The target was the TonB C-terminal domain-containing protein from Flavobacterium: MRLLQITLFIFFSINTMAQGSLEDRFAVPQPVNNENKTNINTVYPYKDVDIYPYYNDGIEEFYTIFNKKLWVPSGVRKKANLISIYIHFIVEKDGRLSNIDSNVSGINARVSEGLKEEIIKAMKKMPNWVPGKVNGDLVRVKVVIPYYLTIRKRD

The starting design was a 69-residue minibinder: MNKDFDVGGFDTKEFLEILEDANIEELKEYISEFKEILKMLEDYPFDLIPAKYEYLLEEIKKRLEELEQ

The site centred on the target strand running from K142 to T150, flanked by L82, S84 and Y86, by helical residues including Y46, I59, Y63 and N67, and by the loop residue R152. The binder met it with an N-terminal loop, three helices and the loop after helix 2. All structures and effects on binding described here were computed, and none was measured. Each candidate carried one or more swaps and was compared with the template, the best design up to that point.

The first candidate, I18V, was predicted to strengthen binding. In helix 1, isoleucine had rested on target N81 and T150, whereas valine lay against N81 and L82. The pose shifted, and binder F15 gained contact with target Y148 and T150. The shorter side chain may have let the helix settle more closely, and the swap entered the template.

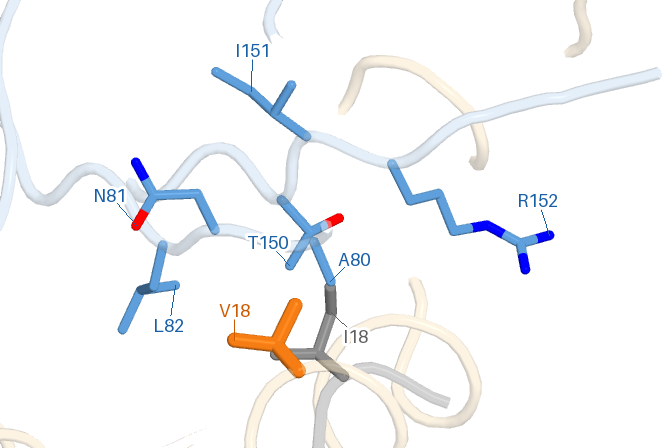
I18V near target N81, L82 and T150, with the old side chain in gray, the new one in orange and target residues in blue. These views use one predicted model apiece and draw its polar contacts as dashes; the discussion ignores those that don't recur across predictions.

E33D+F46W+Y53F ranked higher, and all three swaps were kept. In helix 2, E33 had hydrogen-bonded to target S84 and S105, while the shorter aspartate only grazed S84 and Y86. In the following loop, tryptophan offered a larger ring to target I59 and I145, the same partners phenylalanine had used. In helix 3, F53 stayed on target P146 and Y148 without the hydroxyl. Better nonpolar packing was plausible, but no single swap could be credited.

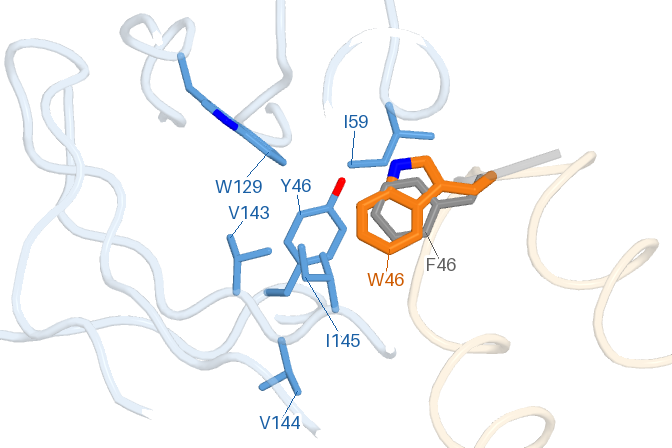
F46W with target Y46, I59, V143 and I145.

Y44F scored far below the template. Tyrosine, in the loop after helix 2, had leaned on target Y46 and hydrogen-bonded to the backbone of V144. With phenylalanine, the binder could not be placed reliably. Since only the hydroxyl had been removed, that hydrogen bond appeared to be an important anchor.

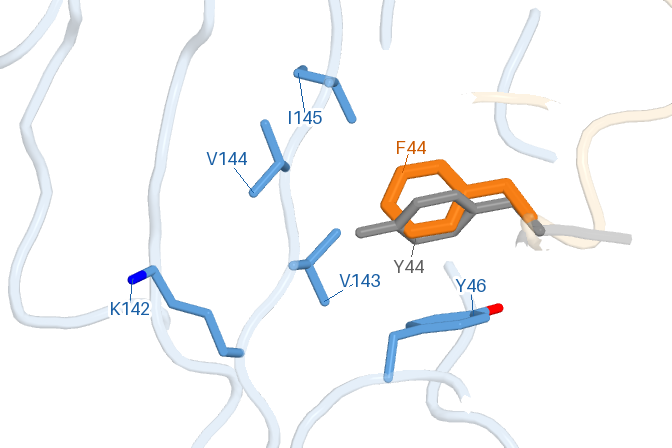
Y44F laid onto the template's pose, with target Y46, V143 and V144.

Y44K+L56V also ranked much lower. No dependable pose emerged. L56, in helix 3, had made no consistent target contact, so suspicion fell mainly on position 44. Lysine can donate hydrogen bonds, but its flexible, charged chain was probably a poor substitute for a rigid ring holding a hydroxyl toward target V144.

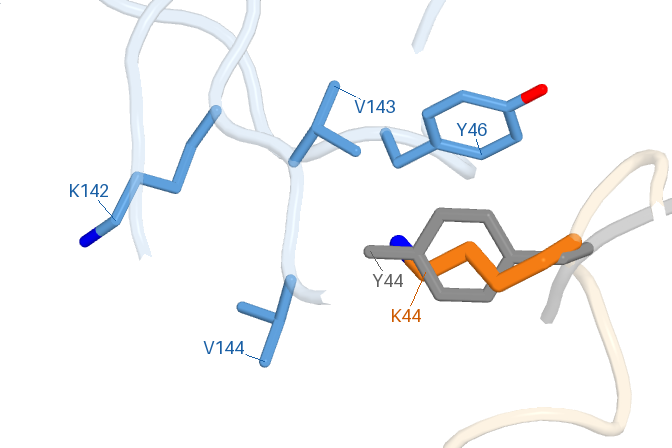
Y44K laid onto the template's pose, with target Y46, K142 and V144.

F5D+M40I+Y44L was predicted to weaken binding greatly. In the template, loop residue F5 had lain against target E60 and Y63, and M40 in helix 2 against Y86, V144 and P146. The candidate's placement was uncertain, so its contacts could not be read. Aspartate might have been repelled by E60 and isoleucine might have fitted poorly, though losing the Y44 hydroxyl could have sufficed.

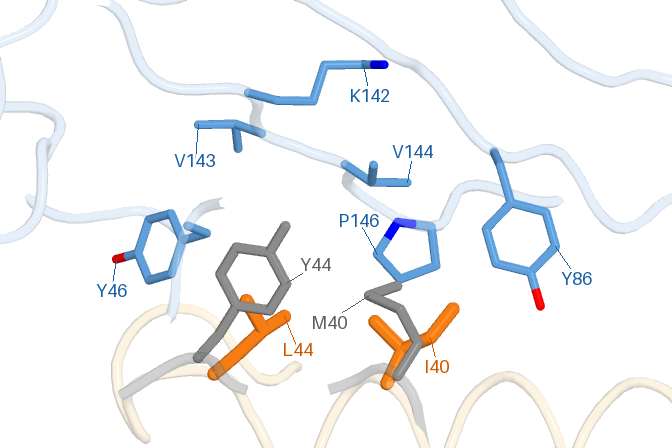
Y44L and M40I laid onto the template's pose, with target Y46, Y86, V144 and P146.

E14D scored far above the template and replaced it. The helix 1 glutamate had lain against target R152, while aspartate kept the negative charge but only brushed T150 and R152. Binder F15 regained a contact with target Y148 that it had lost earlier, and binder F5 lost Y63. These modest changes did not explain so large a gain.

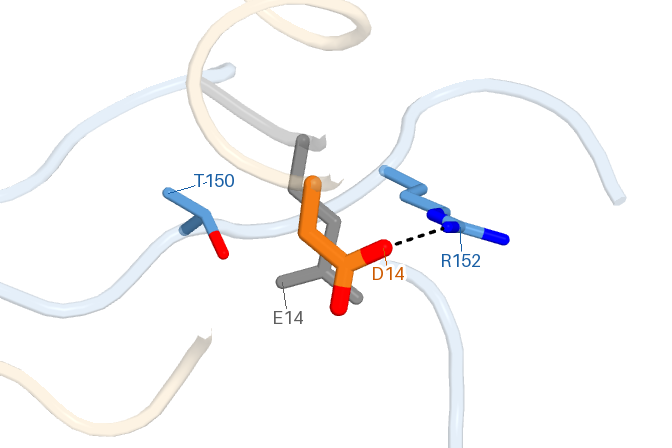
E14D beside target T150 and R152.

D43Y+Y44M ranked far lower. At the end of helix 2, D43 had sat against target K47, a suitable partner for an acid, whereas tyrosine scarcely reached target Y46. Methionine lost the hydrogen bond to V144 and only skimmed Y52. The pose moved, taking binder F5 to target R77 and I151, which suggested that this end of the binder had lost its anchorage.

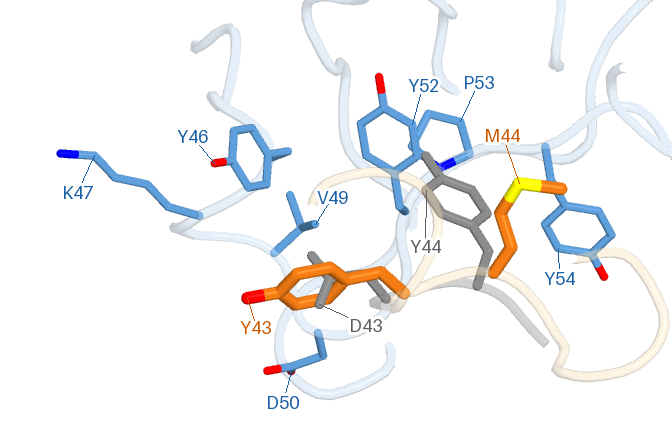
Y44M and D43Y, with the old binder laid onto the new pose, near target Y46, K47 and Y52.

D6K+D21E+I37V was predicted to weaken binding. In the N-terminal loop, lysine lost the backbone hydrogen bond that D6 had made to target N67. In helix 1, E21 formed a salt bridge with R152, where D21 had only grazed N81. In helix 2, valine kept isoleucine's contacts with Y86 and P146 and added Y148. However, binder F15, D33 and M40 lost target Y148, S84 and V144, respectively. The new contacts apparently did not offset the losses.

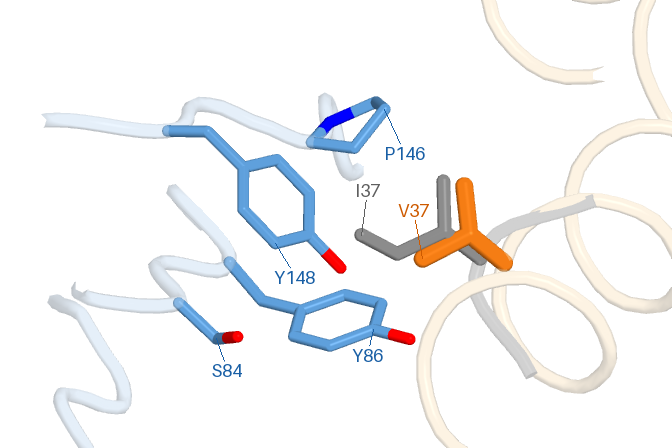
I37V among target S84, Y86, P146 and Y148.

V7P+I49V scored above the template and was carried forward. Like valine, proline at loop position 7 lay on target Y63 and Y148 and made a backbone hydrogen bond with Y148. In helix 3, V49 retained I59 and Y63. Binder F5 returned to Y63, D6 gained a hydrogen bond to Y148, and D14 settled against R152. Proline may have stiffened the loop in a useful shape, although its effect was not isolated.

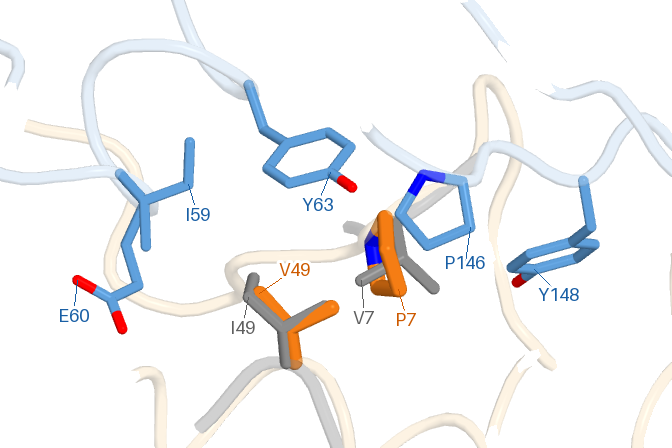
V7P and I49V with target I59, Y63 and Y148.

With F15S, predicted binding became much weaker. The helix 1 phenylalanine had covered target L82, Y148 and T150, while serine offered only a hydrogen bond to T150. The pose shifted, and the N-terminal loop left target E60, Y63 and N67 for V72 and R152. A small polar group seemingly could not replace a ring spanning this largely nonpolar patch.

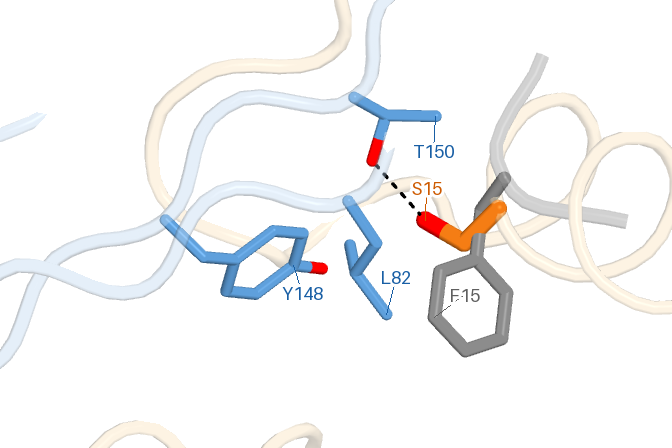
F15S facing target L82, Y148 and T150.

P7A+F53L ranked far below the template. Alanine gave up proline's packing on target Y63 and Y148, along with the backbone hydrogen bond, and met V72 instead. Leucine kept only P146, where F53 had also reached Y147 and Y148. The pose again moved away from E60, Y63 and N67. Both swaps withdrew support from Y148, so either might have been responsible.

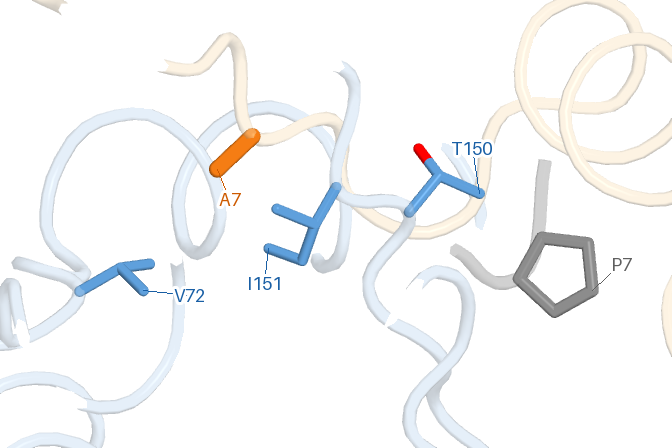
P7A, with the old binder laid onto the new pose, near target V72, T150 and I151.

Y30L+M40F, both in helix 2, scored much lower. Y30 had lain on target L82 and hydrogen-bonded to its backbone, which a leucine side chain cannot do. Phenylalanine may have been too rigid for the space methionine occupied by Y86, V144 and P146. The model found no trustworthy pose, leaving both explanations tentative.

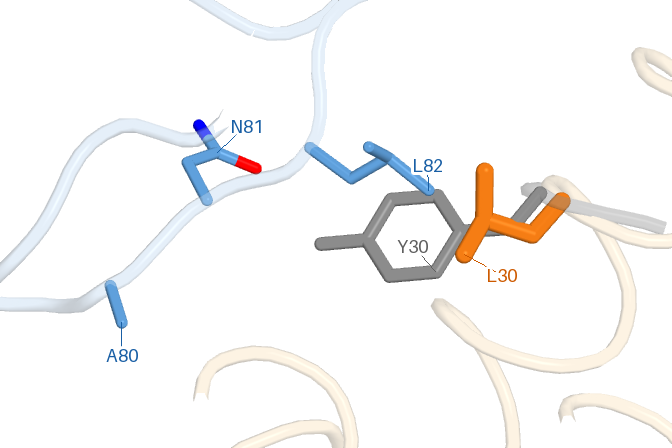
Y30L laid onto the template's pose, with target A80, N81 and L82.

D6N+F10G was predicted to strengthen binding and became the template. Asparagine preserved the backbone hydrogen bond to target N67 but lost aspartate's contacts with Y148. Glycine surrendered the packing of F10 on V72 and L149, making only faint contact with Y148 and T150. Added loop freedom or the removal of a charge might have helped, but the contacts themselves did not account for the gain.

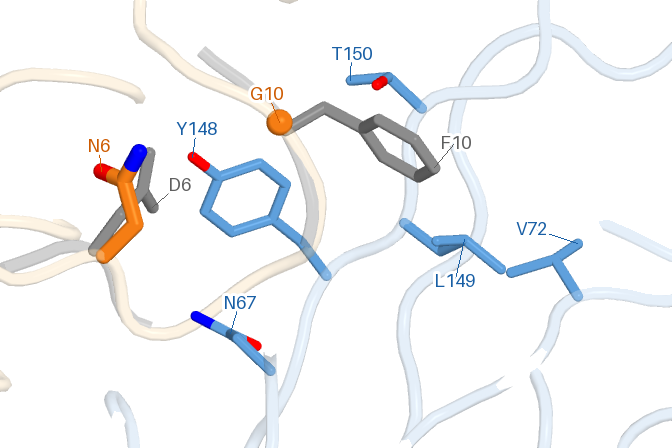
D6N and F10G with target N67, V72, Y148 and L149.

L48K scored about level with the template and was not adopted. Both side chains lay against target E60 from helix 3, and binder W46 picked up a contact with target V143. Although lysine brought an opposite charge to E60, no salt bridge appeared, and the position seemed tolerant of either residue.

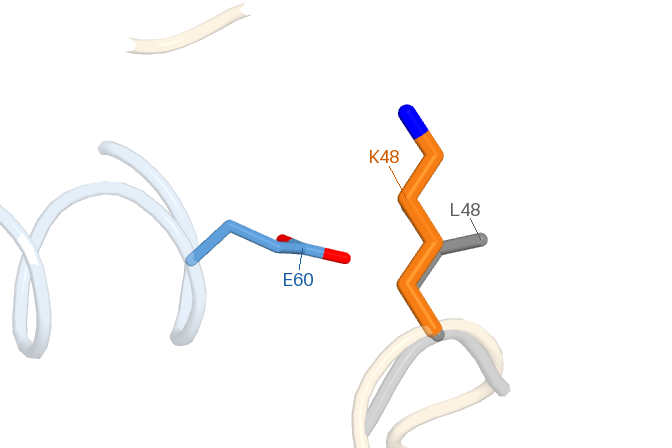
L48K beside target E60.

M40I+Y44M ranked lower. Isoleucine kept target Y86 but lost P146, and methionine stayed on target Y46 without the hydrogen bond to V144. Binder F15 also lost T150, and binder W46 lost I145. The penalty was milder than for the other Y44 replacements, but again suggested that packing alone did not do tyrosine's job.

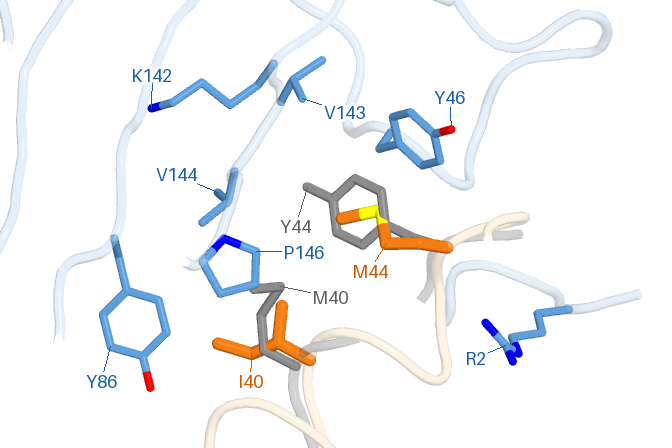
Y44M and M40I with target Y46, Y86, V144 and P146.

F53V was predicted to weaken binding sharply. The ring had rested on target P146 and Y148, whereas valine made no lasting target contact, and nearby binder V49 lost Y63. A new hydrogen bond from binder D33 to target S84 did not compensate. Valine was probably too short to reach the strand from helix 3.

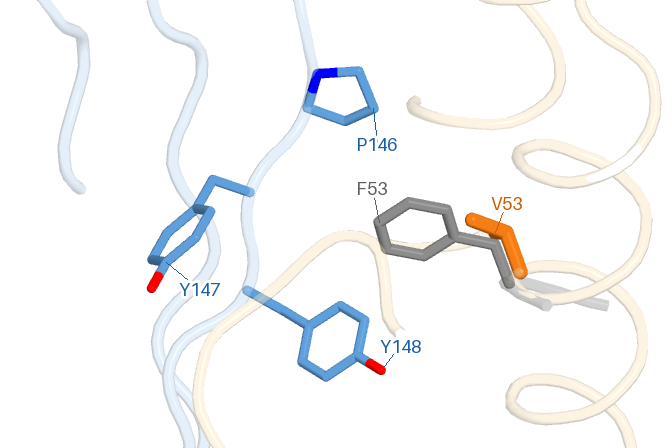
F53V facing target P146, Y147 and Y148.

The best design carried D6N+V7P+F10G+E14D+I18V+E33D+F46W+I49V+Y53F. It ranked far above the starting design, and its interface was predicted with confidence.

Its sequence was: MNKDFNPGGGDTKDFLEVLEDANIEELKEYISDFKEILKMLEDYPWDLVPAKFEYLLEEIKKRLEELEQ

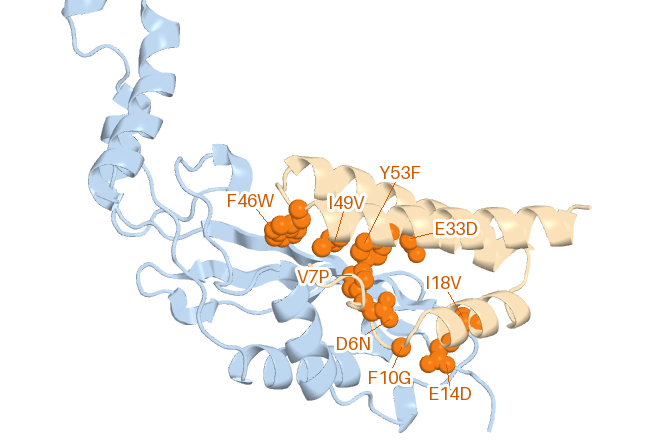
The whole final complex, with the target in pale blue, the binder in pale orange and side chains that differ from the start as orange spheres.

Overall, the predictions favored a binder that held the target's central strand with aromatic rings and backbone hydrogen bonds. Single swaps gave the clearest support to tyrosine at binder position 44, bonded to target V144, and to phenylalanines at 15, over L82, Y148 and T150, and at 53, over P146 and Y148. They also favored the shorter aspartate at 14, near target R152, and valine at 18, near L82.

Evidence from combined swaps was less direct. It favored an N-terminal loop with F5 and P7 on target Y63 and backbone bonds to N67 and Y148, together with binder Y30 on L82, a flexible M40 on Y86 and P146, and W46 on I59 and I145. The predictions argued against removing the Y44 hydroxyl, putting small side chains at 15 or 53, or accepting new polar contacts at the cost of this nonpolar packing.